User: What surface does this 75-residue minibinder cover on the Holliday junction resolvase RecU from Mycoplasmopsis pullorum?

Target: MKNKGMLFEKLINQTIDWLEKNKIAYIQKLNLPIKFSGTESDIKGNLWLKNVKVTHKSTVDYIGCYRGQFIAFEAKSTKSDRLEKSNIKTNQIEYLTKVNACGGLAFYLIYFEKYDQILCTPVDWILFLLKNENSLNIVNIVKNSLSVDILFPGILNLDKTLKFWN

Starting binder: GIPPDERNAWFDAFIERHGFDLDDLADPDELAKLLDRLGITDPDQAALTAMRIRHLRYKRAAETSDDPVLRLVFQ

Folding the sequences together gives this model.
Amino acid sequence: MKNKGMLFEKLINQTIDWLEKNKIAYIQKLNLPIKFSGTESDIKGNLWLKNVKVTHKSTVDYIGCYRGQFIAFEAKSTKSDRLEKSNIKTNQIEYLTKVNACGGLAFYLIYFEKYDQILCTPVDWILFLLKNENSLNIVNIVKNSLSVDILFPGILNLDKTLKFWN
Amino acid sequence: GIPPDERNAWFDAFIERHGFDLDDLADPDELAKLLDRLGITDPDQAALTAMRIRHLRYKRAAETSDDPVLRLVFQ
Repeated sequence: MKNKGMLFEKLINQTIDWLEKNKIAYIQKLNLPIKFSGTESDIKGNLWLKNVKVTHKSTVDYIGCYRGQFIAFEAKSTKSDRLEKSNIKTNQIEYLTKVNACGGLAFYLIYFEKYDQILCTPVDWILFLLKNENSLNIVNIVKNSLSVDILFPGILNLDKTLKFWN
Repeated sequence: GIPPDERNAWFDAFIERHGFDLDDLADPDELAKLLDRLGITDPDQAALTAMRIRHLRYKRAAETSDDPVLRLVFQ
């Protein structure tokens, strides 16, 4: 069996492509921020980067425009009934909280592999659970999450889910 | 392209028309027959179709389950 996390990434990519083609949303997956001191070309014309340093990410992996509204989210997956608190990075949740405070759509897409279930969870609910619970367990996460349907042949029905967003 | 609200209805009709039962699709041989009838040869698309089928089987099981966690997860 293929890695389910890789399948989830594929599912999101196909969803983003579909949303763009249908003019519903334009969503970008952000690149890893790097710094480098120079470049070097080899004899074949390939460009090589010198002294590459990964800088800290200040945003989430996915940002864009959904039906005229700013959208930002992070995708997480887990093999168990819980999402480890360490998987929620401080810079991600700070970014999403600021987006939410400005009226944007800020959430986590959480794939629970055990059930093949995908939940769209507002950042405010993740913050509440981080403060008030010992773990991010599915039974608590689901209480303020929206289920995201999978459409044949492999697209998330994210548009339907976000239309129910308050 | 098929509209998103019709994609799942089309899939459900296809399964019924071709004599597939959602419960039987847990069997890899039955799933392989379905994928062949759908014309799905790409391994990634086959895996995504399987993911959707497992999701549907869990959702159906949750409707009649005595397990309160399973019922809650698919509400």

Advisor: It covers a helical face bearing Leu7, Lys10 and Leu11, the loop around Phe152, and a patch running from Tyr115 and Asp116 to Val139. Binder helix 1 meets the loop, helix 5 lies on the patch, and helix 4 reaches all three areas. All structures and binding effects described here are computed, not measured.

Each variant is compared with the template, the best design so far, and its substitutions carry forward only if it ranks higher.

User: What happens with methionine 51 to alanine and histidine 55 to tryptophan?

Advisor: Binder Met51 rests against target Leu7, Tyr111, Asp116 and Ile150, while His55 touches that aspartate and hydrogen-bonds to its backbone. The variant scores far below the template. It has no reliable bound position, so new contacts cannot be read. A cavity at 51 or crowding at 55 could be responsible.

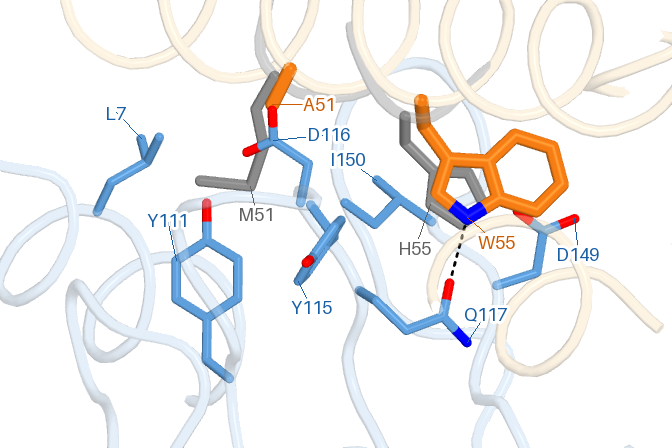
Methionine 51 to alanine and histidine 55 to tryptophan near target Leu7, Asp116 and Ile150, with old side chains gray, new ones orange and target residues blue. Here and below, any dashes link polar atoms that lie close in one sampled model; the text goes by what most predictions agree on, which may be fewer bonds.

User: And alanine 13 to arginine?

Advisor: Binder Ala13, in helix 1, has no lasting contact with the target. The substitution is predicted to be neutral. Arginine finds no partner either, which probably explains the result.

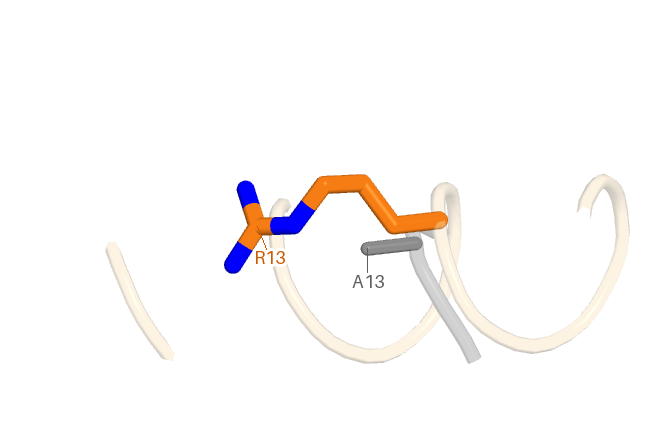
Alanine 13 to arginine, with no target residue close enough to draw.

User: What about asparagine 8 to methionine with tryptophan 10 to valine?

Advisor: In helix 1, binder Asn8 hydrogen-bonds to the backbone of target Ile150 and Phe152 and touches Leu151. Binder Trp10 leans on target Phe152. This pair is expected to reduce affinity sharply, and no dependable binding arrangement emerges. Methionine cannot reproduce the amide's hydrogen bonds and valine offers much less surface than tryptophan, so either loss may matter.

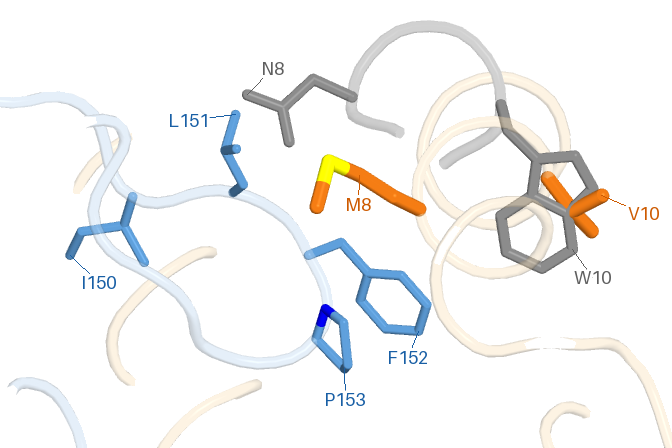
Asparagine 8 to methionine and tryptophan 10 to valine, overlaid on the template's pose beside target Ile150 to Pro153.

User: How do alanine 47 to lysine and phenylalanine 74 to tyrosine fare?

Advisor: Binder Ala47, in helix 4, touches target Leu7, and binder Phe74, in helix 5, lies against target Tyr115 and Gln117. The variant ranks lower. Lysine still meets Leu7. The new tyrosine keeps Gln117 and hydrogen-bonds to the backbone of target Tyr115 and Asp116, but stops packing against Tyr115. That may be a poor trade, though the lysine could also contribute.

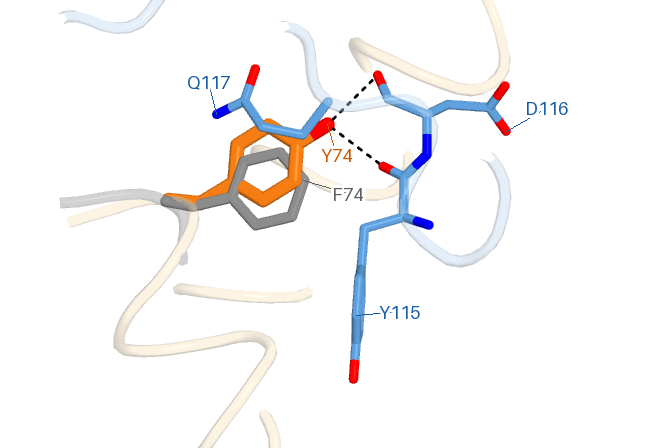
Phenylalanine 74 to tyrosine beside target Tyr115, Asp116 and Gln117.

User: What does arginine 52 to alanine do?

Advisor: Binder Arg52, in helix 4, contacts target Ile150 and Phe152 and hydrogen-bonds to the Ile150 backbone. The substitution is expected to enhance affinity greatly, and this variant becomes the template. Alanine only grazes the loop, but binder Thr49 now meets target Phe152 and hydrogen-bonds to the Pro153 backbone. Some contacts go, including the bond from binder Gln45 to target Gln14. Removing a long, charged side chain plausibly lets the helix settle against this largely nonpolar loop.

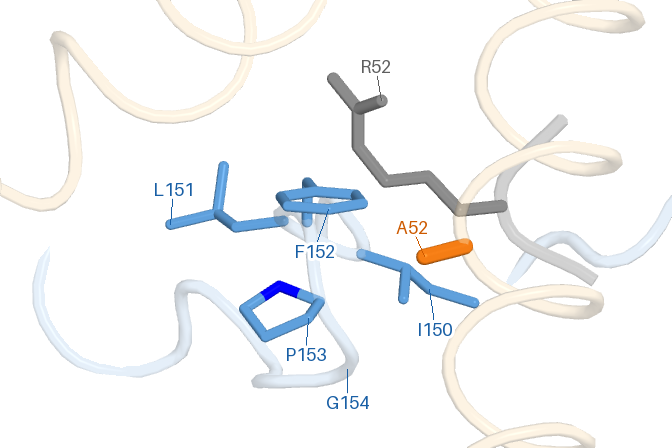
Arginine 52 to alanine beside the target loop from Ile150 to Gly154.

User: And leucine 48 to arginine?

Advisor: Binder Leu48, in helix 4, nestles among target Leu7, Lys10 and Leu11. Arginine is strongly disfavored by the calculation. It holds no stable contact, and binder Arg7 loses its hold on target Leu151 and Phe152. A positive charge probably fits poorly among leucines and a lysine.

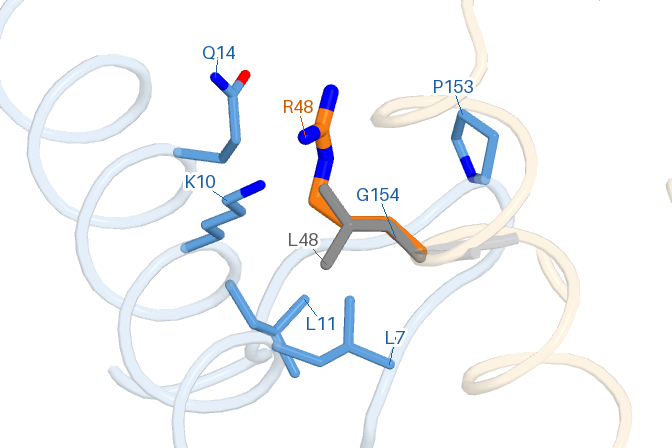
Leucine 48 to arginine near target Leu7, Lys10 and Leu11.

User: What about leucine 48 to methionine?

Advisor: This replaces the same leucine against the target helix. The variant scores level with the template and is not kept. Methionine touches target Lys10, Leu11 and Gln14, suggesting that another nonpolar side chain of similar size can fill the space.

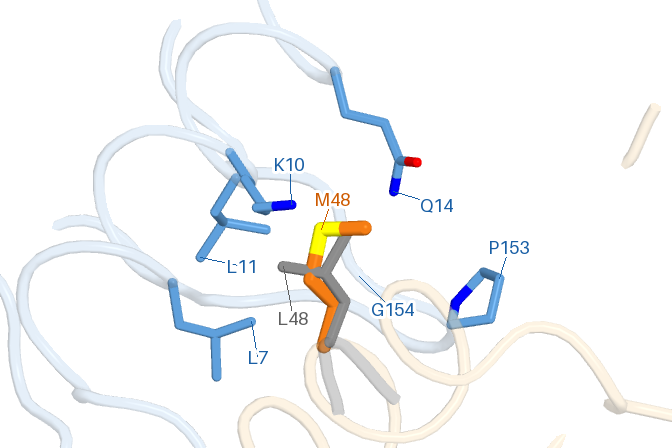
Leucine 48 to methionine near target Lys10, Leu11 and Gln14.

User: How about proline 4 to isoleucine with alanine 47 to glycine?

Advisor: Binder Pro4, in helix 1, touches target Trp18, and binder Ala47 touches target Leu7. The pair is predicted to be beneficial, so both substitutions join the template. Isoleucine reaches target Leu151 and Ile155 as well as Trp18, while glycine hardly brushes Leu7. The broader nonpolar contact is a plausible cause, but neither substitution is tested alone.

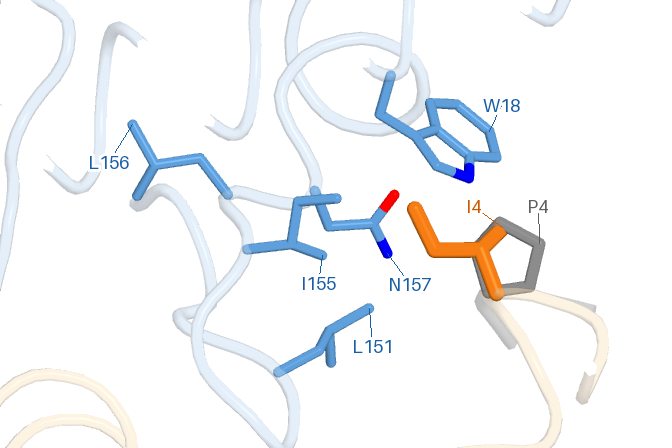
Proline 4 to isoleucine near target Trp18, Leu151 and Ile155.

User: What follows from threonine 49 to tryptophan and alanine 52 to tyrosine?

Advisor: Binder Thr49 sits against target Phe152 and Pro153, hydrogen-bonding to the proline's backbone, and binder Ala52 now touches target Ile150. The variant scores below the template. Both rings contact the loop, but position 49 loses its hydrogen bonds, as does binder Asn8 with target Phe152. The added bulk may disturb the loop's fit.

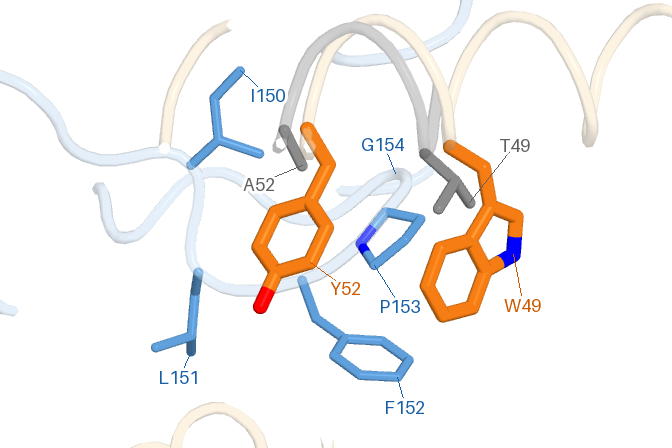
Threonine 49 to tryptophan and alanine 52 to tyrosine beside target Ile150 to Gly154.

User: And isoleucine 15 to leucine with aspartate 21 to arginine?

Advisor: Binder Ile15, in helix 1, and Asp21, in a loop, make no persistent target contact. The ranking is essentially unchanged. Neither replacement engages the target, which may be why even a charge reversal is tolerated.

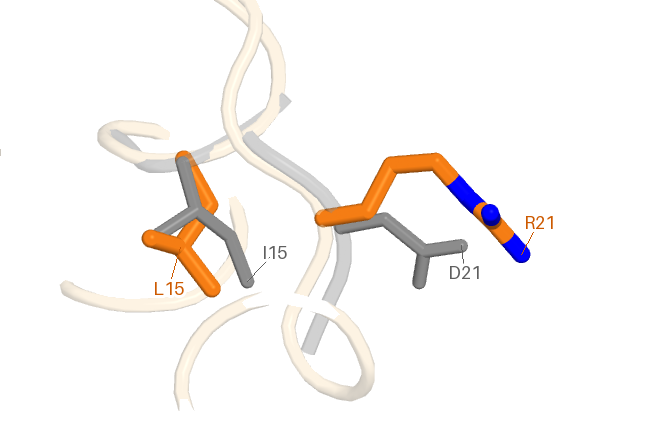
Isoleucine 15 to leucine and aspartate 21 to arginine, with no target residue in drawing range.

User: What about arginine 54 to isoleucine?

Advisor: Binder Arg54, in helix 4, forms a salt bridge with target Asp116, though it also lies near the like charge of target Lys4. The substitution is predicted to be highly deleterious. Isoleucine still touches Asp116 but cannot pair with its charge, and binder Val73 and Phe74 lose contact with target Tyr115. The salt bridge seems to outweigh any repulsion and may help position helix 5.

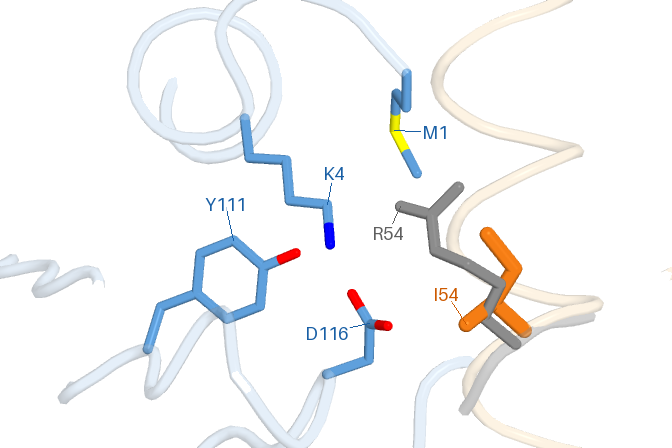
Arginine 54 to isoleucine near target Lys4, Tyr111 and Asp116.

User: How does threonine 49 to tyrosine fare?

Advisor: Binder Thr49 combines packing at target Phe152 and Pro153 with hydrogen bonding to the Pro153 backbone. This variant ranks lower. Tyrosine keeps the packing but loses the bonding, as tryptophan does, which suggests that a small hydroxyl-bearing residue suits this spot better than a ring.

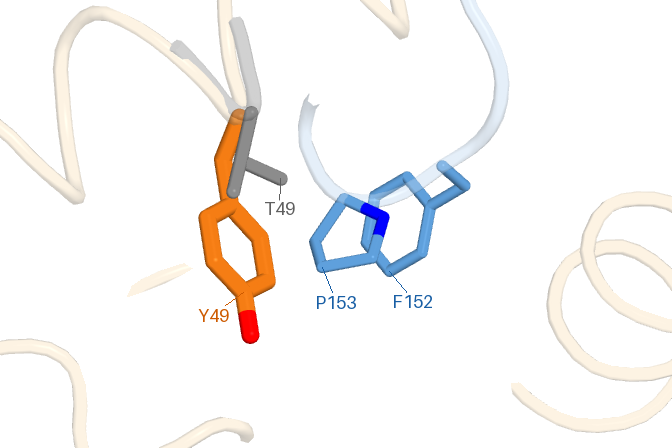
Threonine 49 to tyrosine beside target Phe152 and Pro153.

User: And leucine 34 to valine?

Advisor: Binder Leu34, in helix 3, has no regular target partner. Predicted affinity stays about the same. Valine also stays off the interface, so the shorter side chain apparently matters little.

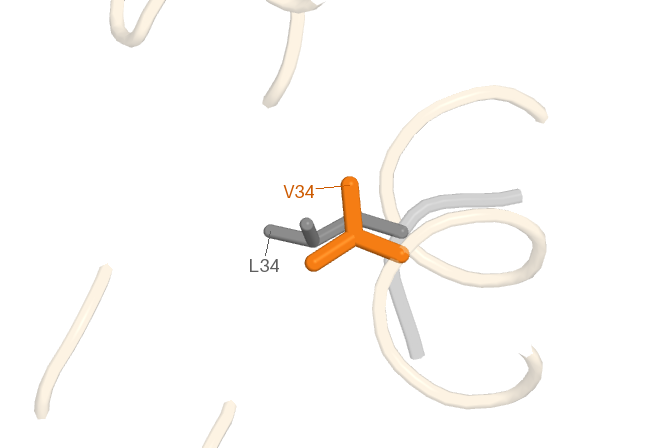
Leucine 34 to valine, with no target residue near enough to show.

User: What does phenylalanine 74 to threonine do?

Advisor: The binder's ring lies against target Tyr115 and Gln117. Replacing it is expected to reduce affinity. Threonine retains only Gln117, and binder Val73 loses its backbone hydrogen bond to that residue, although binder His55 gains bonds there. Both replacements at 74 give up packing with target Tyr115, pointing to that contact as useful.

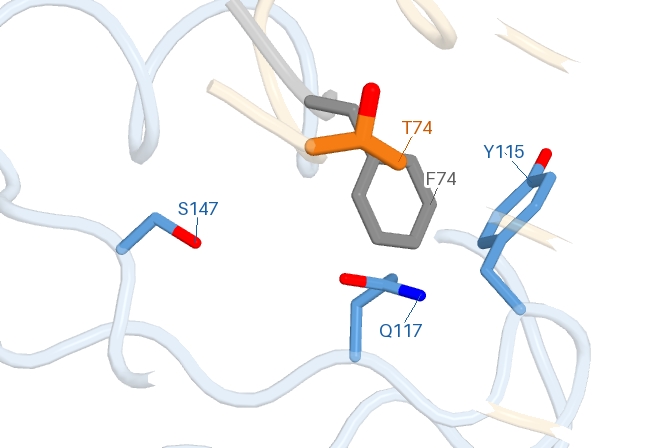
Phenylalanine 74 to threonine near target Tyr115, Gln117 and Ser147.

User: What about isoleucine 15 to leucine alone?

Advisor: Binder Ile15 lies outside the interface. The substitution is predicted to be neutral. Leucine stays outside too, and a new contact between binder Arg7 and target Ile155 brings no evident advantage.

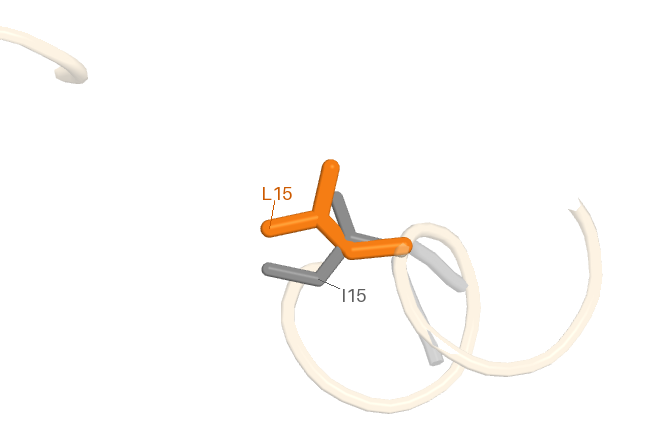
Isoleucine 15 to leucine, with no target residue close enough to draw.

User: And glutamate 16 to alanine?

Advisor: Binder Glu16, in helix 1, makes no sustained target contact. The calculation has no clear preference. Alanine makes none either, so this charge appears dispensable.

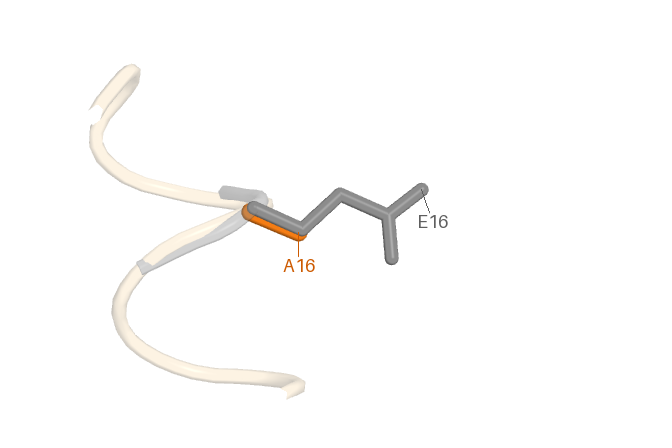
Glutamate 16 to alanine, with no target residue in drawing range.

User: How about histidine 18 to asparagine with aspartate 21 to arginine?

Advisor: Neither binder His18, in helix 1, nor Asp21 consistently touches the target. The variant ranks alongside the template, presumably because the new residues also remain unengaged.

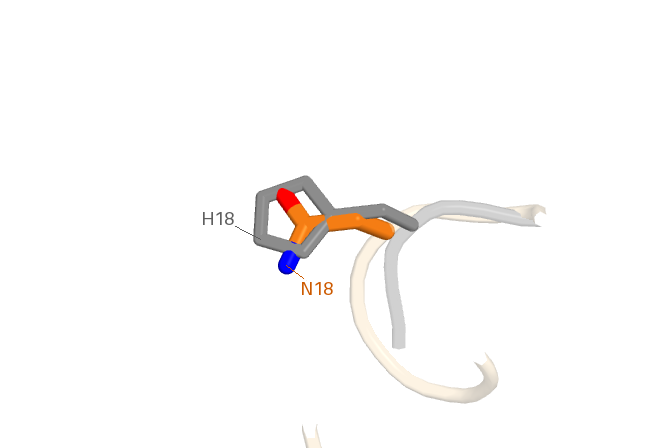
Histidine 18 to asparagine, with no target residue near enough to show.

User: What happens with arginine 54 to glutamate and tyrosine 58 to leucine?

Advisor: Binder Arg54 pairs with target Asp116. Farther along helix 4, Tyr58 touches target Tyr115 and hydrogen-bonds to the Lys114 backbone. The variant is disfavored by the calculation. Glutamate puts a negative charge beside target Asp116, while leucine contacts Tyr115 and Asp116 without the hydrogen bond. Either could hurt, and the contacts do not explain why the setback is milder than with isoleucine at 54.

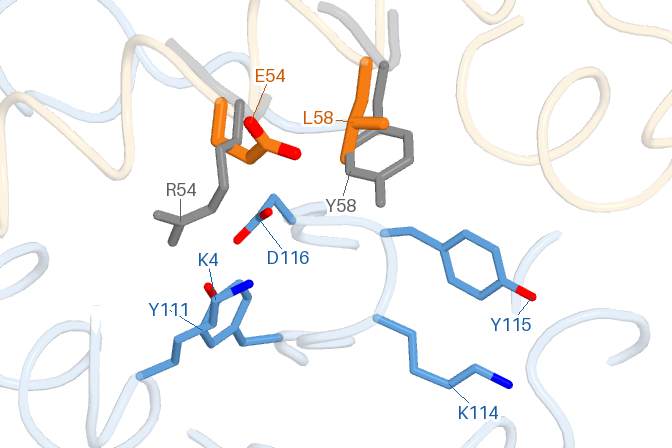
Arginine 54 to glutamate and tyrosine 58 to leucine near target Lys114, Tyr115 and Asp116.

User: Which design ranks highest overall?

Advisor: It carries arginine 52 to alanine, proline 4 to isoleucine and alanine 47 to glycine. It scores far above the start, and its interface is predicted with confidence.

Final binder: GIPIDERNAWFDAFIERHGFDLDDLADPDELAKLLDRLGITDPDQAGLTAMAIRHLRYKRAAETSDDPVLRLVFQ

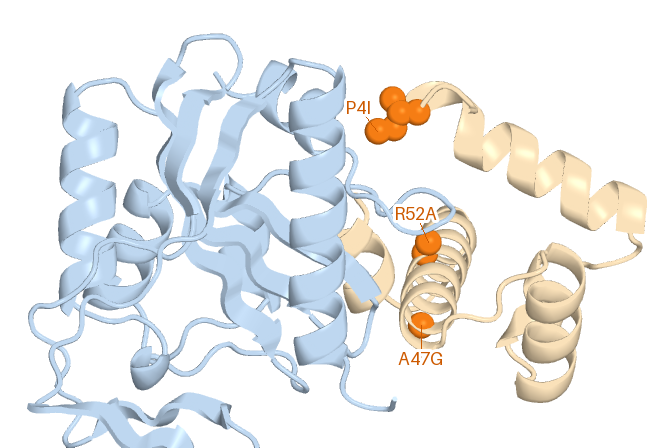
The final complex, with the target pale blue, the binder pale orange and side chains that differ from the start as orange spheres.

User: So what does this target want from a binder?

Advisor: At the target's Phe152 loop, the predictions favor small residues on binder helix 4: alanine at 52 and a hydrogen-bonding threonine at 49. They also favor keeping binder Asn8 and Trp10 against that loop, and Met51 and His55 along helix 4, although each pair is tested only together. Isoleucine at 4, covering the nonpolar patch at target Trp18, is favored in combination with glycine at 47.

Elsewhere, the predictions favor leucine or methionine at 48 against target Leu11, arginine at 54 opposite target Asp116, and phenylalanine at 74 against target Tyr115. Binder Tyr58 may help there too.

They disfavor arginine at 48 or 52, aromatic bulk at 49, and loss of the salt bridge at 54. The substitutions tried away from the interface, at binder positions 13, 15, 16, 18, 21 and 34, leave predicted affinity about the same.